# Minibinder variants against acylphosphatase

The binder covered a patch of acylphosphatase centred on a helix bearing two tryptophans, a leucine and several charged side chains, with neighbouring loops and strands forming the rim. The 91-residue minibinder met this surface with its second and third helices.

Target sequence: MSEEETHTRLTAWVRGRVQGVGFRWWTRSRALELGLVGSASNLADGRVEVIAEGSHDHCQRLLAALRSGESPGSVEHVAERWSDPKGGLSGFVER

Starting binder: HLSEEDKKTLEKLRAQLDKLKEFKEYMEEELEKRENGEDKELYEFLRKMTKMYAFAYERLKEAIAKNDAERAKLFYEALLKGKKIFEDAIQ

The predicted pose of the binder on its target:
Amino acid sequence: MSEEETHTRLTAWVRGRVQGVGFRWWTRSRALELGLVGSASNLADGRVEVIAEGSHDHCQRLLAALRSGESPGSVEHVAERWSDPKGGLSGFVER
Amino acid sequence: HLSEEDKKTLEKLRAQLDKLKEFKEYMEEELEKRENGEDKELYEFLRKMTKMYAFAYERLKEAIAKNDAERAKLFYEALLKGKKIFEDAIQ
Repeated sequence: MSEEETHTRLTAWVRGRVQGVGFRWWTRSRALELGLVGSASNLADGRVEVIAEGSHDHCQRLLAALRSGESPGSVEHVAERWSDPKGGLSGFVER
Repeated sequence: HLSEEDKKTLEKLRAQLDKLKEFKEYMEEELEKRENGEDKELYEFLRKMTKMYAFAYERLKEAIAKNDAERAKLFYEALLKGKKIFEDAIQ
């Protein structure tokens, strides 16, 4: 409908004590509420990679939630990158 | 307009609401037991898990009320996973 509802891709890399602590489950639950598709994946170096596609506003809300201190574990830093959506995603999955 | 598959899904999920609510209440009781305990890290973990479970439970009820079977399934799955995570943490 409106081009101001920009469909975008957020990639976030979350550092901290975020693996094995319910963080991916928490992230998925927040993303589902926001209607976002994507994934939260444990990386070998201990980070969690969050990929979300949807409206820019909803992706921004997810990013704010990641920085809010409300997740399980302890988030020390969240790096963000914005890009064009790639498509082909359904649901929000933990990996 | 609801497919027959969606109607069956919504009926199944609606039937689970009492059991899911009972587990939410169980989580709240287990959290209360540990409020002044020595393991502050476990308490904070359980508190955050309980909060998100309760949130997902409300989203499931809303999805059922709106006949949104796909969204209801997603939150039901989140509740089942949250239950398992909580149970594993307190064993």

All structures and binding effects described here were computed, not measured, and remain predictions however reasonable they seem. Each mutant was made from the running best binder and compared with it.

## Met52Tyr and Phe75Tyr

Changing methionine 52 and phenylalanine 75 to tyrosine gave a mutant that ranked lower than the start. Met52 had lain against the target's Trp25, Trp26, Ser29 and Arg30, and Phe75 against its Leu32 and Glu33. The mutant could not be placed reliably, perhaps because one or both tyrosines crowded the target helix.

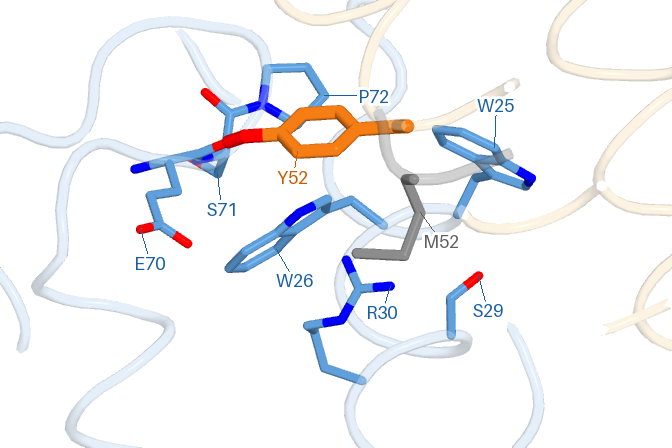
Methionine 52 to tyrosine, with the old side chain gray, the new one orange and target residues, including Trp25 and Trp26, blue. Each close-up shows one of several predicted models, with close polar atoms joined by dashes; the text follows the consensus of the predictions, so the two can differ.

## Leu74Ala

Leucine 74 to alanine ranked far higher and became the running best. Both side chains touched the target's Leu32 from helix 3, so that contact does not explain the gain. A smaller residue may have let the helices settle together more easily.

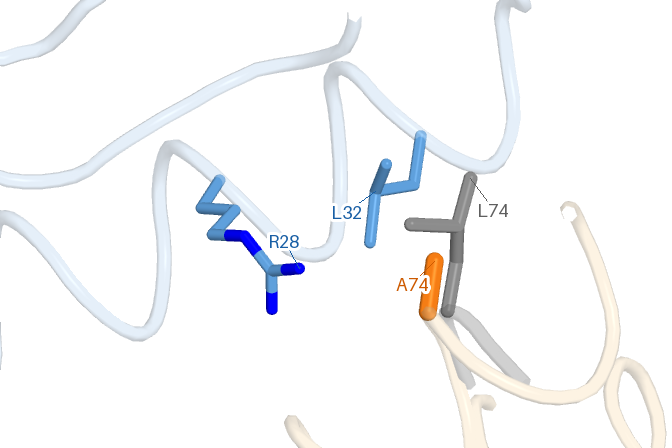
Leucine 74 to alanine, beside target Arg28 and Leu32.

## Met49Tyr, Met52Gly, Arg71Thr and Phe75Trp

Methionine 49 to tyrosine, methionine 52 to glycine, arginine 71 to threonine and phenylalanine 75 to tryptophan together ranked far lower. Both methionines had touched target Trp25, Arg71 had hydrogen-bonded to the backbone of target Leu32 and Glu33, and Phe75 had rested on that pair. No dependable complex emerged, and no single edit could be blamed.

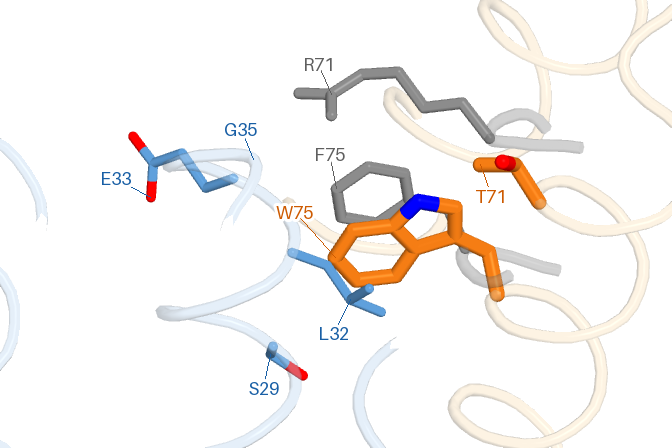
Phenylalanine 75 to tryptophan and arginine 71 to threonine, near target Leu32 and Glu33.

## Ala78Met

With alanine 78 changed to methionine, the design ranked far lower. Ala78, in helix 3, had made a backbone hydrogen bond to target Trp25. Such a close approach probably left little room for a long side chain, although the mutant's placement was uncertain.

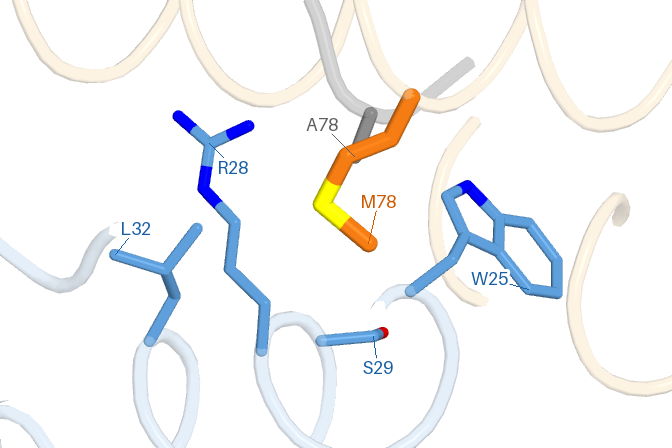
Alanine 78 to methionine, among target Trp25, Arg28, Ser29 and Leu32.

## Glu77Arg

Glutamate 77 to arginine ranked far lower. Glu77 had formed a salt bridge from helix 3 to target Arg28. Reversing the charge plausibly turned attraction into repulsion, and the binder no longer had a well-defined position.

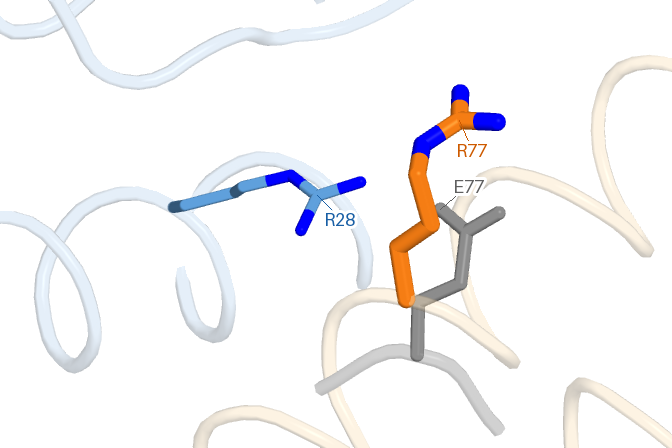
Glutamate 77 to arginine, with target Arg28.

## Phe75Tyr and Ala78Gly

The pairing of phenylalanine 75 to tyrosine with alanine 78 to glycine ranked far lower. The original residues had met target Leu32, Glu33 and Trp25, but the new contacts were unresolved. Tyrosine adds a hydroxyl that is costly to bury and glycine tends to destabilise helices, so either could have contributed.

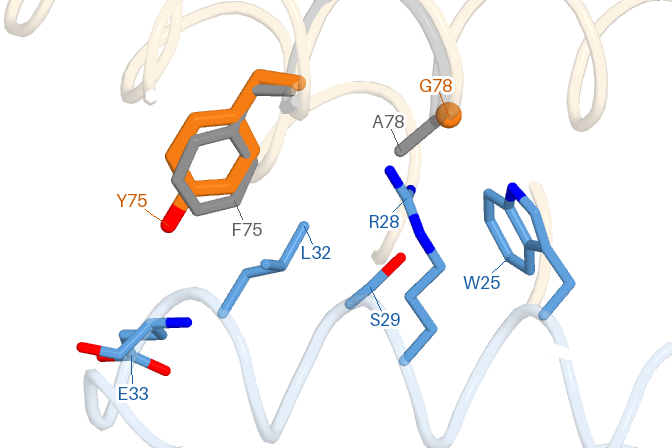
Phenylalanine 75 to tyrosine and alanine 78 to glycine, near target Trp25, Leu32 and Glu33.

## Glu41Gln and Lys48His

Glutamate 41 to glutamine, combined with lysine 48 to histidine, ranked far lower. From helix 2, Glu41 had paired with target Arg17, while Lys48 had hydrogen-bonded to the backbone of target Gly69 and Ser71. Glutamine lacks the charge and histidine the reach for those roles, which may explain why no clear binding mode appeared.

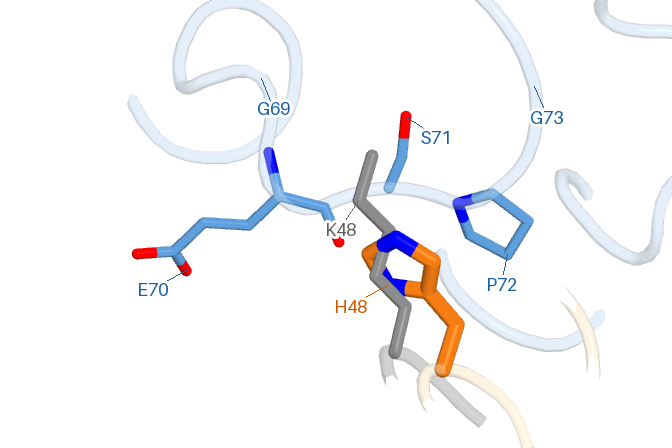
Lysine 48 to histidine, beside the target loop from Gly69 to Gly73.

## Phe75Tyr and Ile85Arg

A mutant carrying phenylalanine 75 to tyrosine and isoleucine 85 to arginine ranked far lower. Phe75 had covered target Leu32 and Glu33, and Ile85 had leaned on target Trp25. Both edits added polarity where nonpolar packing was probably preferred, and the resulting complex was poorly defined.

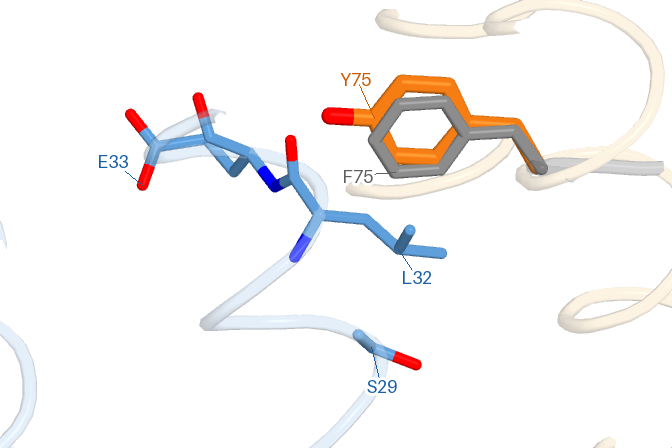
Phenylalanine 75 to tyrosine, overlaid on the earlier design's pose near target Ser29, Leu32 and Glu33.

## Lys48Leu and Lys51Tyr

The design ranked far lower after lysine 48 to leucine and lysine 51 to tyrosine. Lys48 had bonded to the target loop, whereas Lys51 had only grazed target Glu70. Leucine's side chain cannot donate hydrogen bonds, a possible cause, but the edits were not separated and no trustworthy arrangement was found.

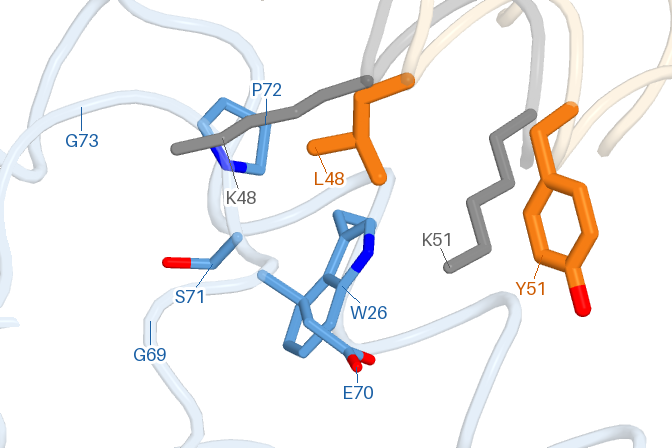
Lysine 48 to leucine and lysine 51 to tyrosine, with target Trp26 and Gly69 to Gly73.

## Met52Trp and Ala78Tyr

Methionine 52 to tryptophan with alanine 78 to tyrosine ranked far lower. Both original residues had contacted target Trp25, from different helices. Two large rings probably overfilled the centre of the interface, though their contacts could not be established.

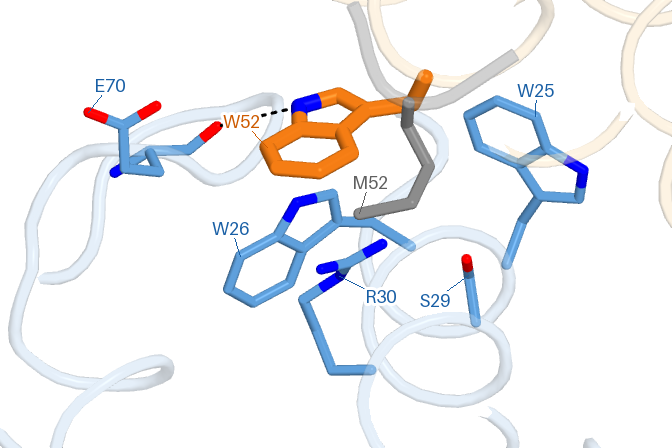
Methionine 52 to tryptophan, near target Trp25, Trp26, Ser29 and Arg30.

## Arg71Met and Lys81Ala

Editing arginine 71 to methionine and lysine 81 to alanine left the design ranked far lower. Arg71 had bonded to the target backbone, and Lys81 had lain against target Trp25 while forming a salt bridge with target Glu94. Neither new side chain could supply those polar links, which may be why the binder's position became uncertain.

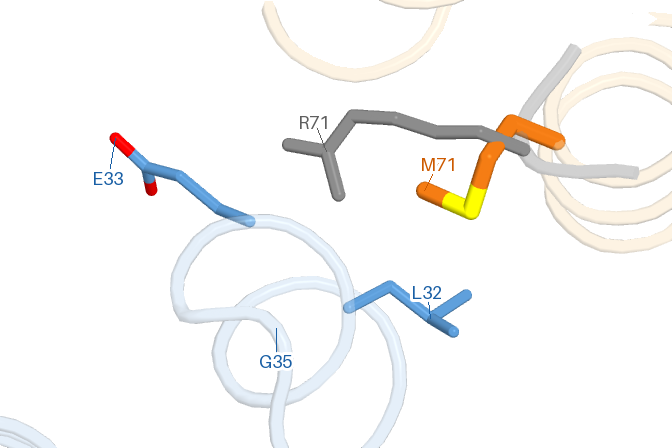
Arginine 71 to methionine, beside target Leu32, Glu33 and Gly35.

## Met52Arg

On its own, methionine 52 to arginine ranked far lower. The flexible, nonpolar Met52 had fitted against both target tryptophans and target Arg30. Arginine gave no convincing fit, probably because it brought a positive charge into a largely nonpolar site beside another arginine.

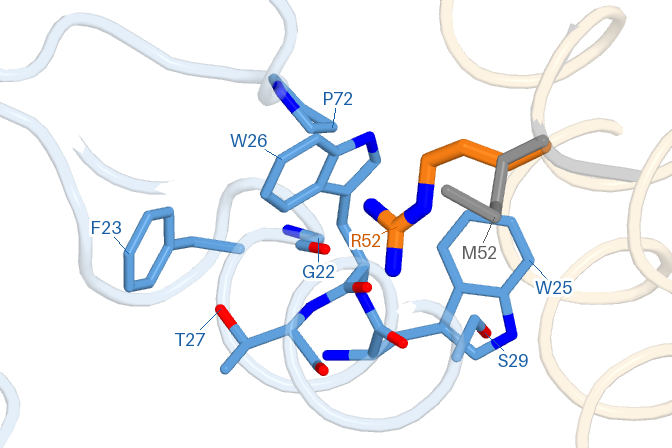
Methionine 52 to arginine, overlaid on the earlier design's pose near target Trp25, Trp26 and Ser29.

## Lys48Arg and Gly82Ala

Lysine 48 to arginine plus glycine 82 to alanine ranked far lower. Lys48 had engaged the target loop, and Gly82 had just brushed target Trp25. The mutant's geometry was unreliable, but arginine's broader tip may have suited the loop poorly, or the added methyl may have crowded the tryptophan.

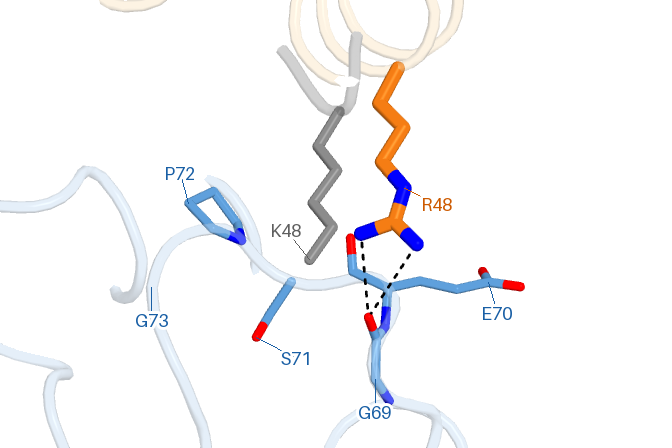
Lysine 48 to arginine, with target Gly69 to Gly73.

## Phe45His and Phe55Ser

Phenylalanine 45 to histidine and phenylalanine 55 to serine ranked higher, and both edits were carried forward. Phe45 had rested on target Pro72, whereas His45 only skimmed it and target Val21 and Gly73. Ser55 replaced packing against target Glu33 with a hydrogen bond, plausibly a better match for a carboxylate. Elsewhere, binder Arg47 gained a salt bridge with target Glu70, and Lys48 lost its packing against target Ser71.

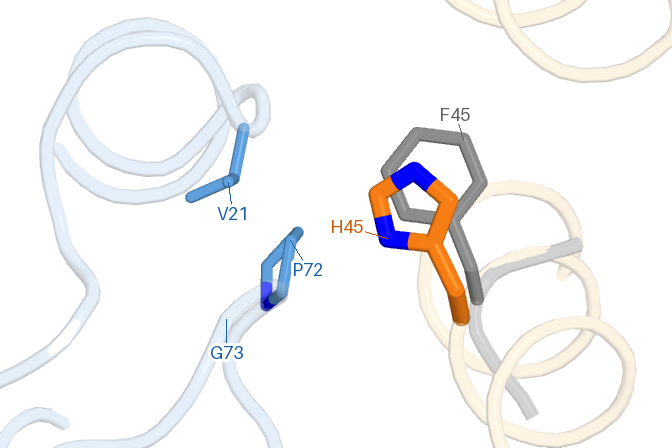
Phenylalanine 45 to histidine, near target Val21, Pro72 and Gly73.

## Ala78Trp

Alanine 78 to tryptophan ranked far lower than the new running best. Ala78's backbone bond to target Trp25 gave way to an ill-defined complex. As with methionine and tyrosine here, the side chain was probably too large.

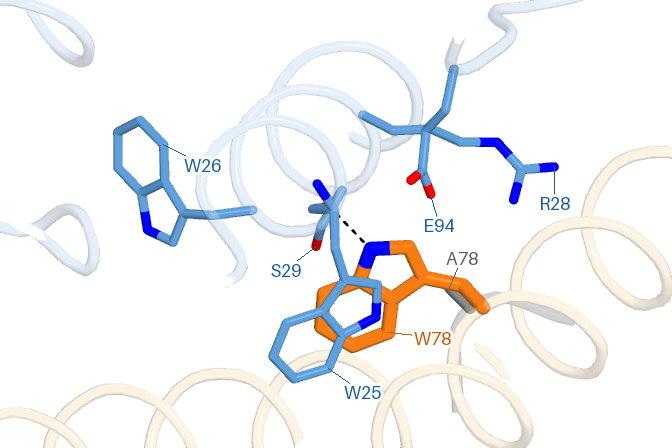
Alanine 78 to tryptophan, among target Trp25, Arg28, Ser29 and Glu94.

## His45Phe

Histidine 45 to phenylalanine ranked about level with the running best, which therefore kept His45. The ring regained its contact with target Pro72, and Lys48 again lay against target Ser71. This indifference suggested that Ser55 had supplied the earlier gain.

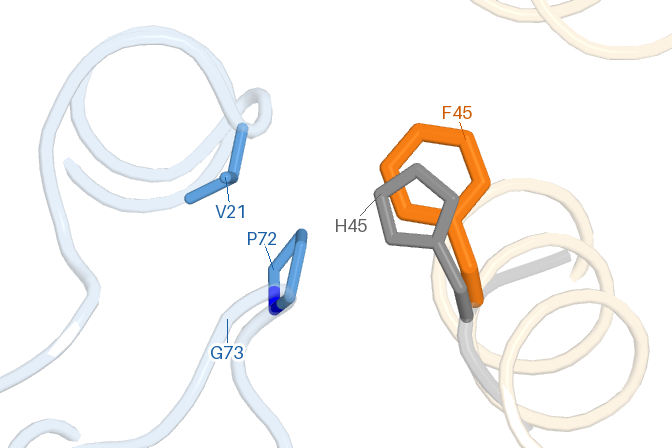
Histidine 45 to phenylalanine, beside target Val21, Pro72 and Gly73.

## Met52Lys, Arg59Val, Ala74Thr and Ile85Leu

Together, methionine 52 to lysine, arginine 59 to valine, alanine 74 to threonine and isoleucine 85 to leucine ranked far lower. Met52 and Ile85 had contacted target Trp25, Ala74 had touched target Leu32, and Arg59 had formed a salt bridge with target Glu33. No reliable placement remained. A buried charge at position 52 and the loss of the bridge were both plausible causes.

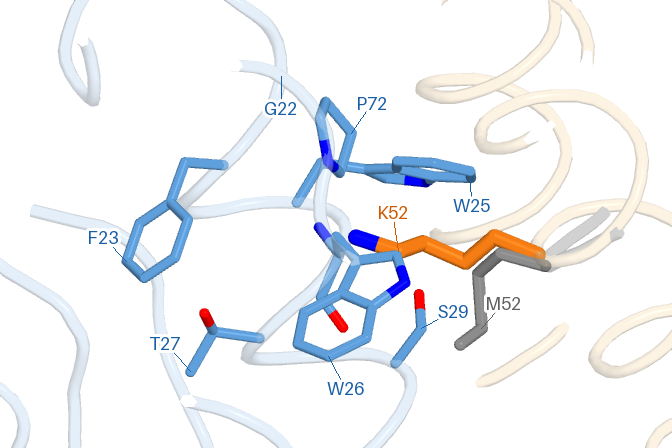
Methionine 52 to lysine, overlaid on the earlier design's pose near target Trp25, Trp26 and Ser29.

## His45Phe, Met49Val, Ala56Leu and Glu70Lys

The binder ranked higher with histidine 45 to phenylalanine, methionine 49 to valine, alanine 56 to leucine and glutamate 70 to lysine, and all four were kept. Phe45 returned to target Pro72, and Val49 preserved the contact with target Trp25. Where Ala56 had scarcely reached target Glu33, Leu56 sat against target Ser29, perhaps filling a gap. Binder position 70 made no steady target contact before or after. The gain could not be assigned to any one edit.

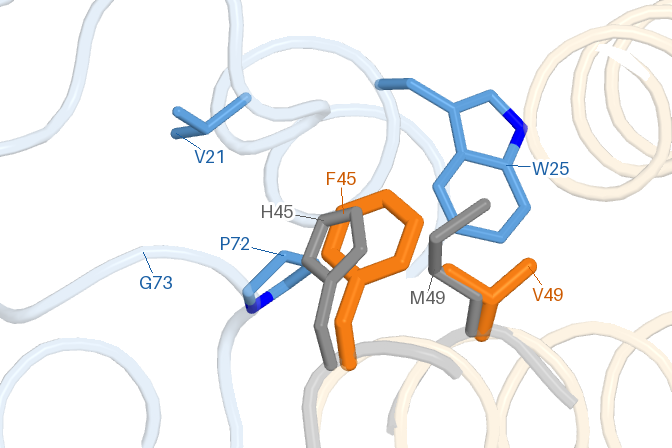
Histidine 45 to phenylalanine and methionine 49 to valine, near target Val21, Trp25 and Pro72.

## The final design and the target's preferences

This last mutant was the best overall and ranked far higher than the start. It carried Val49, Ser55, Leu56, Lys70 and Ala74, and its interface was predicted with confidence.

Final binder: HLSEEDKKTLEKLRAQLDKLKEFKEYMEEELEKRENGEDKELYEFLRKVTKMYASLYERLKEAIAKNDAKRAKAFYEALLKGKKIFEDAIQ

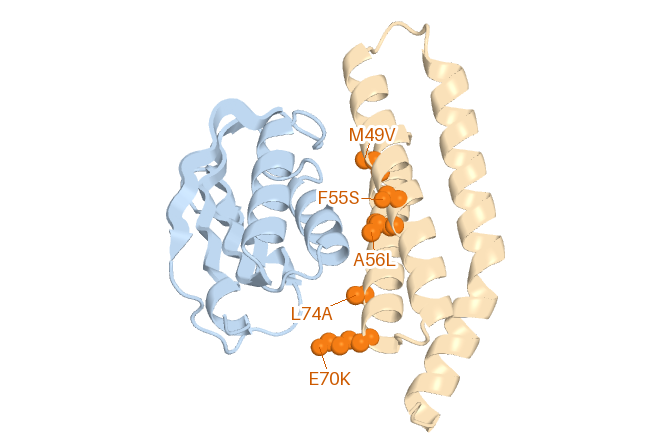
The final complex, with the target pale blue, the binder pale orange and side chains that differ from the start as orange spheres.

The predictions favored a closely fitted nonpolar centre: binder Met52 against target Trp25 and Trp26, Val49 and Ile85 on target Trp25, Leu56 on target Ser29, and Phe75 on target Leu32. Small residues mattered too, with alanine preferred at binder positions 74 and 78, while position 45 accepted either phenylalanine or histidine.

Around that centre, the favored design offered polar partners: Ser55 and Arg59 for target Glu33, Arg47 and Lys51 for target Glu70, Glu41 for target Arg17, Lys81 for target Glu94, and Lys48 and Arg71 for the target backbone. Most of these were tested only in combination, if at all. The clearest things to avoid, according to the predictions, were bulk at binder position 78, leucine at 74 and arginine at 52 or 77.